# Editing a nanobody against a bacterial HEPN domain

The surface this nanobody covers on its target, a bacterial HEPN domain-containing protein, is mostly helical, mixing charged side chains with aromatic and aliphatic patches. All structures and binding effects described here come from a prediction model, not from experiments.

Target sequence: MAKLAQAWQRSSREDFKVAKSLFDNKHYAYCLFFCHLAVEKALKRIYLLRQQKLPPFVHNLVRIADESGLQLDNALRMDLQELTTFNIKARYEIVKAQFHRQANKSYTQKWPTRSTEILNLLKKAR

Starting nanobody: DVQLVESGGGLVQPGGSLRLSCAASESTFSIYNMAWYRQGPGEQRELVAVITSDGFTFYADSVKGRFTISRDNAKNMVYLLMSNLRPEDTAVYYCNRSLRGPWGQGTQVTVSS

Here is the predicted structure of the unmutated complex.
Amino acid sequence: MAKLAQAWQRSSREDFKVAKSLFDNKHYAYCLFFCHLAVEKALKRIYLLRQQKLPPFVHNLVRIADESGLQLDNALRMDLQELTTFNIKARYEIVKAQFHRQANKSYTQKWPTRSTEILNLLKKAR
Amino acid sequence: DVQLVESGGGLVQPGGSLRLSCAASESTFSIYNMAWYRQGPGEQRELVAVITSDGFTFYADSVKGRFTISRDNAKNMVYLLMSNLRPEDTAVYYCNRSLRGPWGQGTQVTVSS
């Protein structure tokens, strides 16, 4: 349990560093994808600590948070919903090209900042 | 610390193929994204390919369509299948989960001129 929770936290931090690097190198769609992954791993750590069992193998951030017992305000719930779409859109060929076009600097730049706020909040939520 | 051991490098002619292997000792291997990096003579280490914990992959533009990254979580293994190799692919190849160390010894790939 403790070793696994520590691995989730470390992997989350590593993913977020990748997201910031991808933003700096103008790979905006992949930046958004890694923002999702960082938050997902942070939520899976919370799930493990609160439920004392393995989190579900899903990418839906709201579902992971709700099933962990974490209380979400409306703003956080909406952010997690949008972050979840970045994982889906990056993977599927039908929408992938559209996602890469939509993920410009203007759209993307708020998400590293917002993800920082979310990750800090989740670190405190224990 | 995680021990990462790269193997499978060698000397190959242009147009040839190699498969690199990376063995990890991390018991939580399946949680981490894994990547291949390479460093040519006098160059900075550059990202080649990434595979996420759930199997999503992406590649540097210079290798897209020629290289394939894969993983076997049951065996704690990551692979890089390199096809249609070019002299500019000559480098020491490293597997790692981050841009920072620790780095293993790497495995040398030399594509003959």

Numbering is sequential along each chain, without an antibody scheme. The nanobody's CDR1 loop lies along the target's first helix, CDR2 reaches from target Y30 to R91, and CDR3 sits near target E14. Each design edits the incumbent, the best design so far, and is compared with it.

## Y32H+D54G

What do histidine in CDR1 and glycine in CDR2 do? The design is predicted to bind worse. Y32 rests on target A7 and S11, while D54 hydrogen-bonds to target H59 and pairs with R91. Glycine cannot make those side-chain bonds, but the model cannot place the edited nanobody reliably, so the cause stays open.

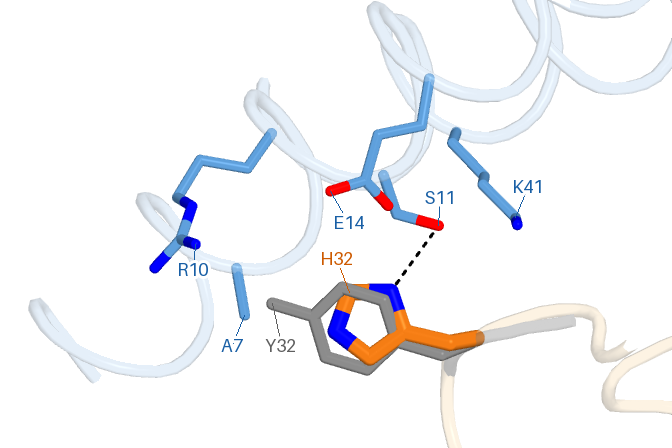
Y32H near target A7 and S11, with the old side chain gray, the new one orange and target residues blue. The close-ups each come from a single predicted structure, whose polar contacts are dashed; the text follows the consensus of the predictions, so the two can differ.

## Y32S

Does shrinking this tyrosine matter? Predicted binding is about the same. Serine gives up steady contact with target A7 and S11, while binder V50 and L99 pick up target F34 and S21. The ring seems dispensable here, and the incumbent stays.

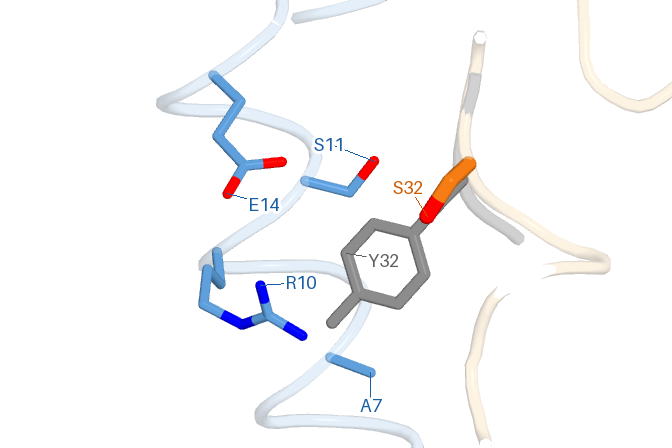
Y32S beside target A7, R10, S11 and E14.

## T28L+F56R

How do leucine in CDR1 and arginine in CDR2 fare? By the model, this design is less likely to bind. T28 touches target A7, and F56 lies against target F33, A90 and R91. Arginine might repel R91, though there is no dependable pose to check.

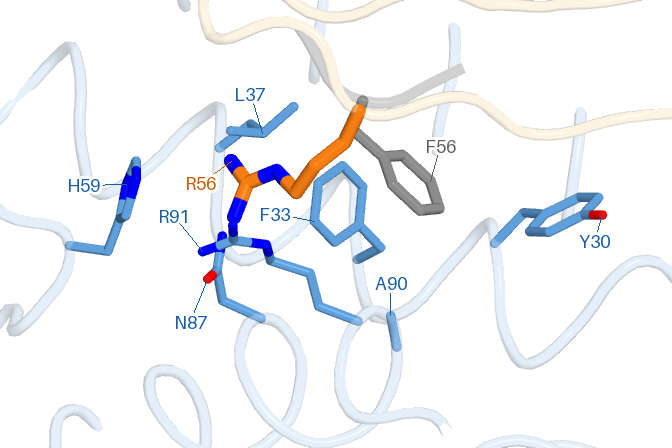
F56R near target F33, A90 and R91.

## D54Q+F58W

What about glutamine and tryptophan in CDR2? The pair is predicted to bind worse, and its placement is uncertain. Glutamine lacks the charge that pairs D54 with target R91, and tryptophan may crowd target Y30 and F34, where F58 sits.

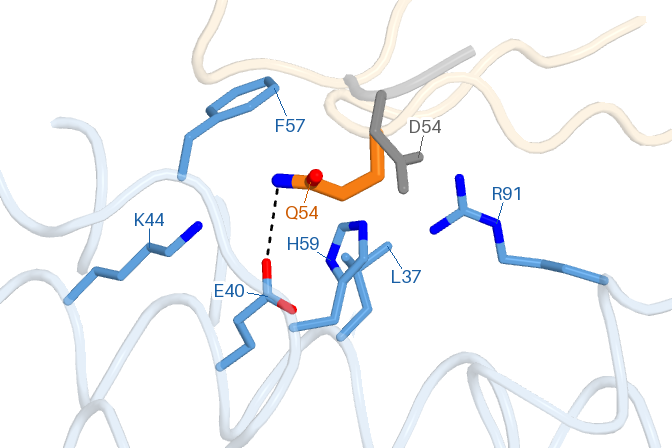
D54Q near target H59 and R91.

## N33G+L99V

What follows from smaller residues in CDR1 and CDR3? The design is about as likely to bind, by the model. Glycine loses N33's hydrogen bonds to target D15 and K41, while valine settles on target K17 and V18, where leucine only grazed S21. Loss and gain may cancel; neither edit is kept.

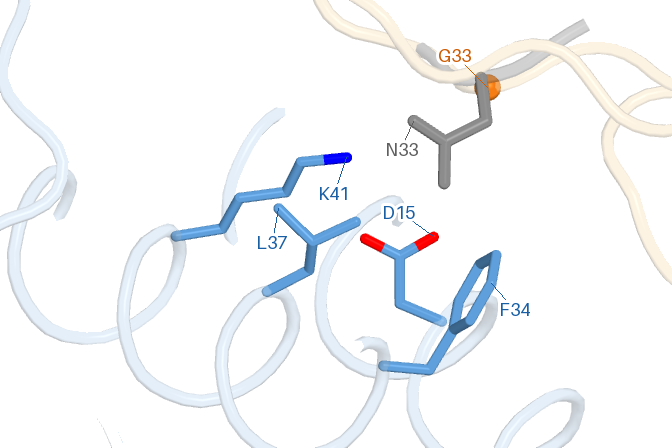
N33G beside target D15 and K41.

## I31V

Does removing one carbon in CDR1 register? This design is predicted to bind better and becomes the incumbent. Valine lets go of target L4 but keeps A7, W8 and the backbone hydrogen bonds to S11 and K41. Binder S53 also gains a bond to target K41, suggesting that the shorter side chain lets the loops seat more comfortably.

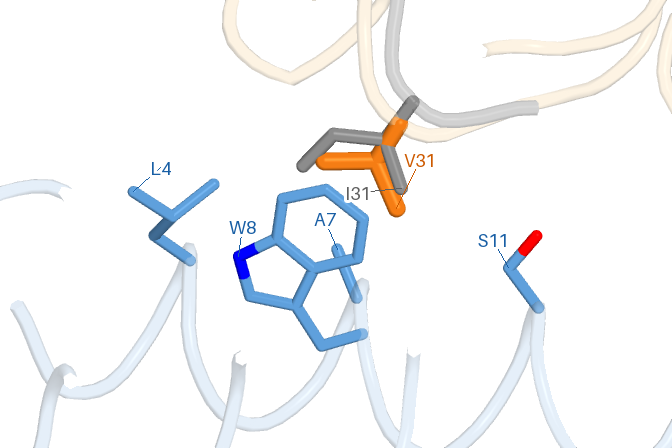
I31V against target L4, A7, W8 and S11.

## V31I+Y32N

What if isoleucine returns with asparagine beside it? The model makes binding less likely. Isoleucine regains target L4 but loses the backbone bond to S11, and asparagine trades the ring's packing for its own bond to S11. Binder N33's bond to target K41 also goes, hinting at a shifted loop.

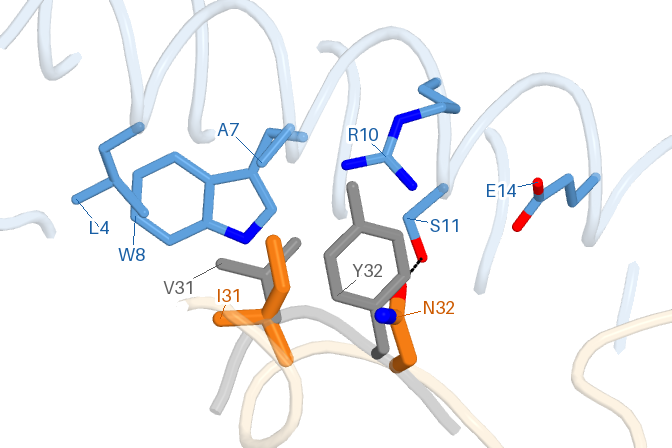
V31I+Y32N near target L4, A7, W8 and S11.

## F58I+S98V

How do branched, nonpolar residues in CDR2 and CDR3 fare? They give a design predicted to bind better, and both are carried forward. Isoleucine keeps target Y30 and F34 while releasing F33. Valine reaches target V18, where serine had no lasting contact. That added hydrophobic packing may help, though neither edit is tested alone.

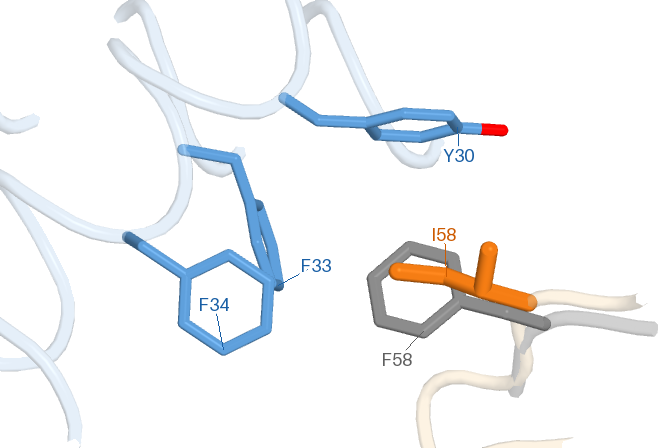
F58I against target Y30, F33 and F34.

## T28F+Y32F

What do two phenylalanines bring to CDR1? The nanobody is more likely to bind, by the model, and takes over as incumbent. F28 adds target K3 to threonine's contacts with L4 and A7, plausibly covering more nonpolar surface. F32 matches tyrosine's packing on target A7, R10, S11 and E14, so the hydroxyl looks unnecessary.

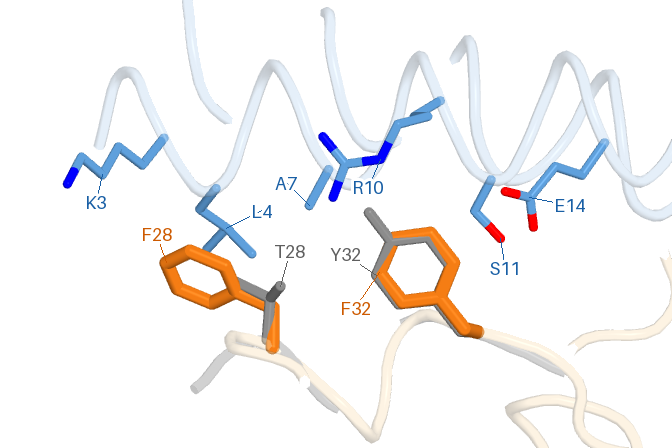
T28F+Y32F along target K3, L4, A7, R10, S11 and E14.

## D54Y+F56Y+V98S+L99Y

What happens with three tyrosines and a return to serine? This combination is predicted to bind worse. Y54 and Y56 hydrogen-bond to target N87 and the A90 backbone, and Y99 moves onto target V18 and S21. However, D54's bonds to target H59 and R91 vanish, as does V98's packing on target V18. The gains apparently fall short of the losses.

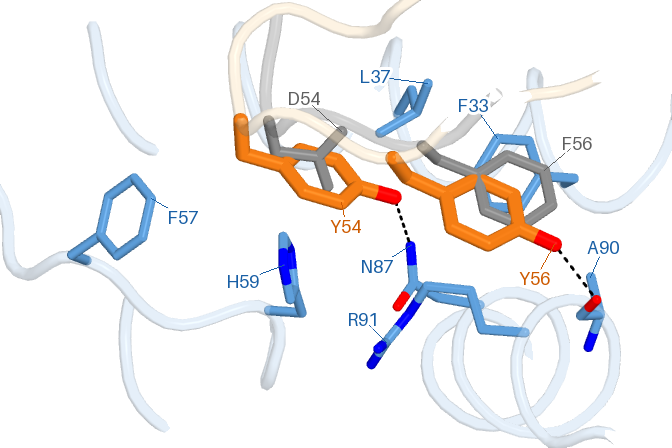
D54Y+F56Y near target H59, N87, A90 and R91.

## T52W+L99D

How do tryptophan in CDR2 and aspartate in CDR3 fare? The design is far less likely to bind, by the model, which finds no trustworthy pose. Tryptophan may not fit where T52 meets target F33 and L37. Aspartate could also be repelled by target E14, which L99 touches along with K17.

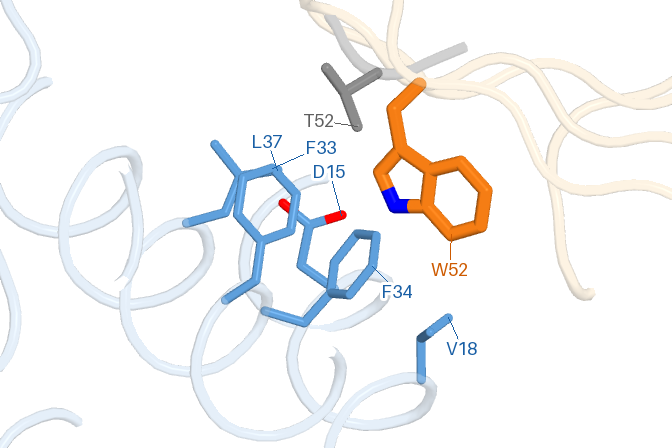
T52W near target F33, F34 and L37.

## N33H+L99I

What about histidine in CDR1 with isoleucine in CDR3? The prediction is for far worse binding. Histidine keeps the bonds to target D15 and K41, and isoleucine adds target V18. Yet histidine also touches target L37, which binder T52 loses, and binder S53 no longer bonds to target K41. The ring may displace CDR2, but the contacts hardly explain so large a drop.

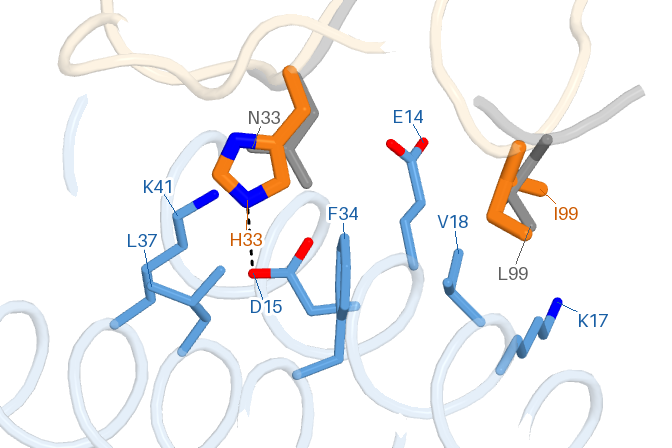
N33H+L99I near target E14, D15, V18, L37 and K41.

## F56D+L99Y

What if CDR2 gains an acid and CDR3 a ring? This design is predicted to bind worse. D56 pairs with target R91 but abandons F33 and A90. Binder D54 loses R91 and pairs with target K44, near the like-charged E40, while Y99 adds target V18. The new salt bridge seems merely to replace the old one, at the cost of aromatic packing.

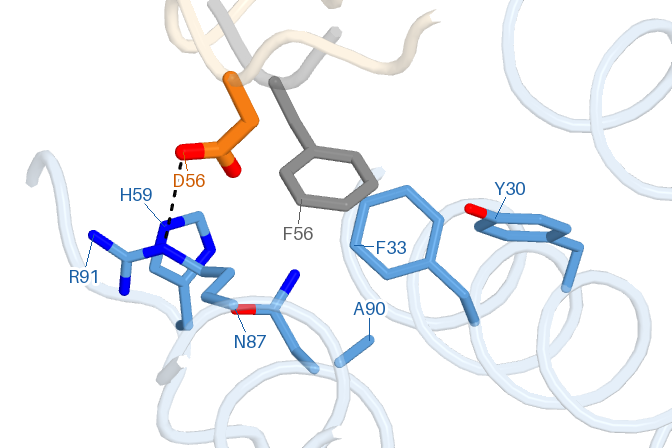
F56D near target F33, A90 and R91.

## N33M+L99I

How does methionine do alongside the same isoleucine? By the model, it makes a design less likely to bind. Methionine swaps hydrogen bonds to target D15 and K41 for packing on D15, V18 and F34, while I99 touches target K17 and V18. Since glycine lost those bonds in a design that held level, bulk may matter more: binder T52 loses target F33.

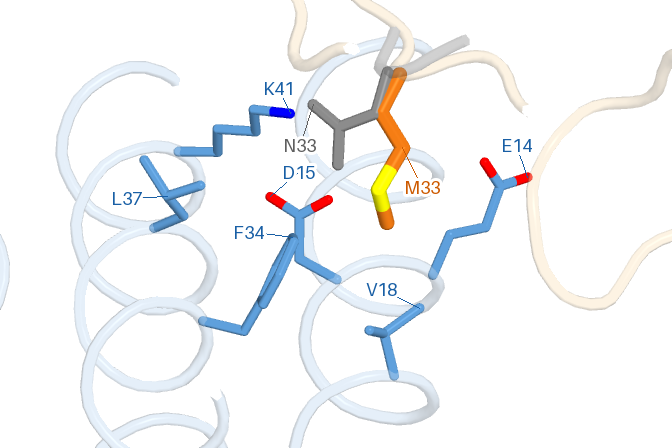
N33M among target D15, V18, F34 and K41.

## V31W+L99Y

What do large rings in CDR1 and CDR3 do? The nanobody is predicted to bind far worse, with no reliable placement. V31 tucks against target A7 and W8, where even isoleucine does less well, so tryptophan probably crowds the site. The share owed to tyrosine, replacing leucine on target E14 and K17, is unknown.

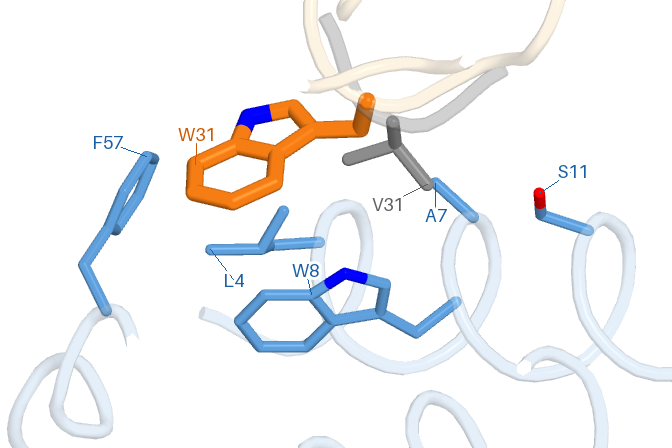
V31W near target A7, W8 and S11.

## F28L+D54E

Do two conservative swaps make a difference? Binding becomes less likely, by the model. Leucine touches the same target K3, L4 and A7 as phenylalanine. Glutamate loses the bonds to target H59 and R91 and instead pairs with K44, close to acidic E40, suggesting that reach matters as well as charge.

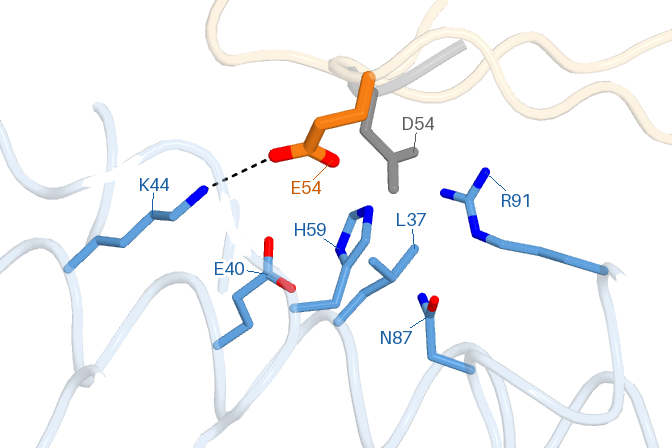
D54E among target E40, K44, H59 and R91.

## N33T+T52I+S53P+L99S

What comes of editing all three loops together? The result is predicted to bind better and becomes the incumbent. T33 keeps the bonds to target D15 and K41, and I52 offers a more hydrophobic surface to target F33 and L37. P53 packs against target K41 in place of serine's hydrogen bond, while S99 gains a bond to the target E14 backbone. No single edit can take the credit.

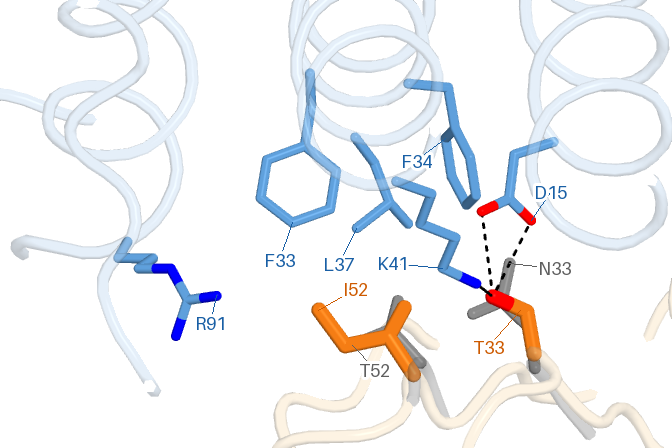
N33T+T52I near target D15, F33, L37 and K41.

## V31I+D54S+F56S+I58V

What if position 31 grows while three CDR2 residues shrink? The model rates this design far less likely to bind. I31 keeps valine's contacts, but S54 loses target H59 and R91, S56 only brushes target R91, and V58 retains just target Y30. Stripping so much from CDR2 is the likely cause.

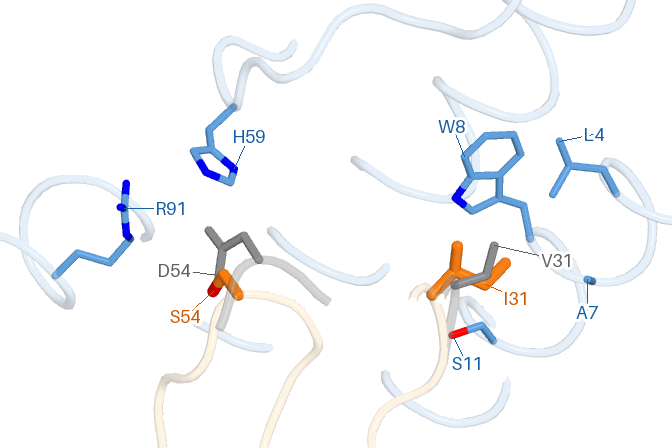
V31I+D54S with target A7, W8, H59 and R91.

## F28Y+R97I

How do tyrosine in CDR1 and isoleucine in CDR3 fare? They are predicted to bind worse together. Y28 preserves contact with target K3, L4 and A7. Isoleucine removes the like charge near target R10 but also the salt bridge to E14, and binder V98 and S99 stop packing on that glutamate. R97 may help hold CDR3 in place.

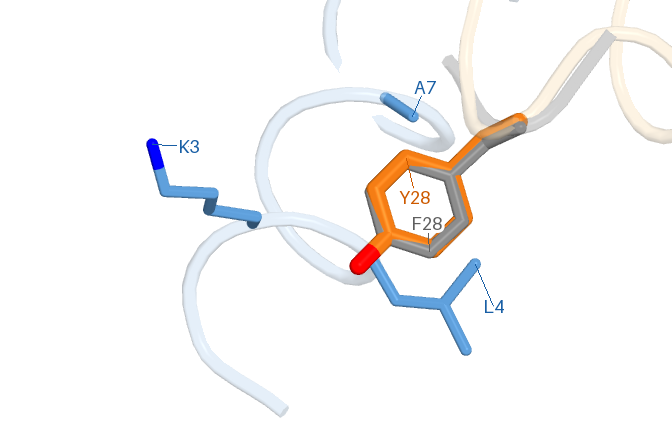
F28Y against target K3, L4 and A7.

## The best design

The best design carries T28F+I31V+Y32F+N33T+T52I+S53P+F58I+S98V+L99S. It is predicted to bind far better than the starting nanobody, with a confidently modelled interface.

Final nanobody: DVQLVESGGGLVQPGGSLRLSCAASESFFSVFTMAWYRQGPGEQRELVAVIIPDGFTIYADSVKGRFTISRDNAKNMVYLLMSNLRPEDTAVYYCNRVSRGPWGQGTQVTVSS

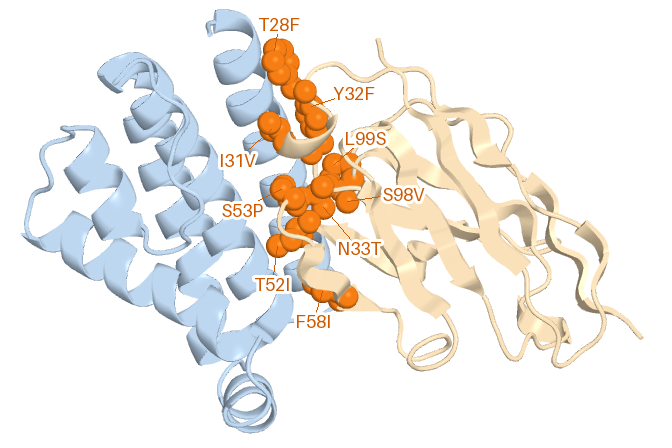
The final complex, with the target pale blue, the binder pale orange and side chains that differ from the start as orange spheres.

## What this target wants

In CDR1, the predictions favor phenylalanines at 28 and 32 along the target's first helix, although 32 tolerates serine. Compact valine at 31 fits against target A7 and W8, and is the only improvement isolated as a single edit. Position 33 suits a small residue, with threonine bonding to target D15 and K41.

In CDR2, they favor isoleucines at 52 and 58 and phenylalanine at 56 over target Y30, F33, F34 and L37, with proline at 53 against target K41. Aspartate at 54 links target H59 and R91. In CDR3, they favor arginine at 97 pairing with target E14, valine at 98 on target V18, and serine at 99 bonding to the target E14 backbone.

The predictions argue against bulky residues at 31 and 33, tryptophan at 52 or 58, and replacing D54, F56 or R97, though each of these warnings rests on designs with several edits.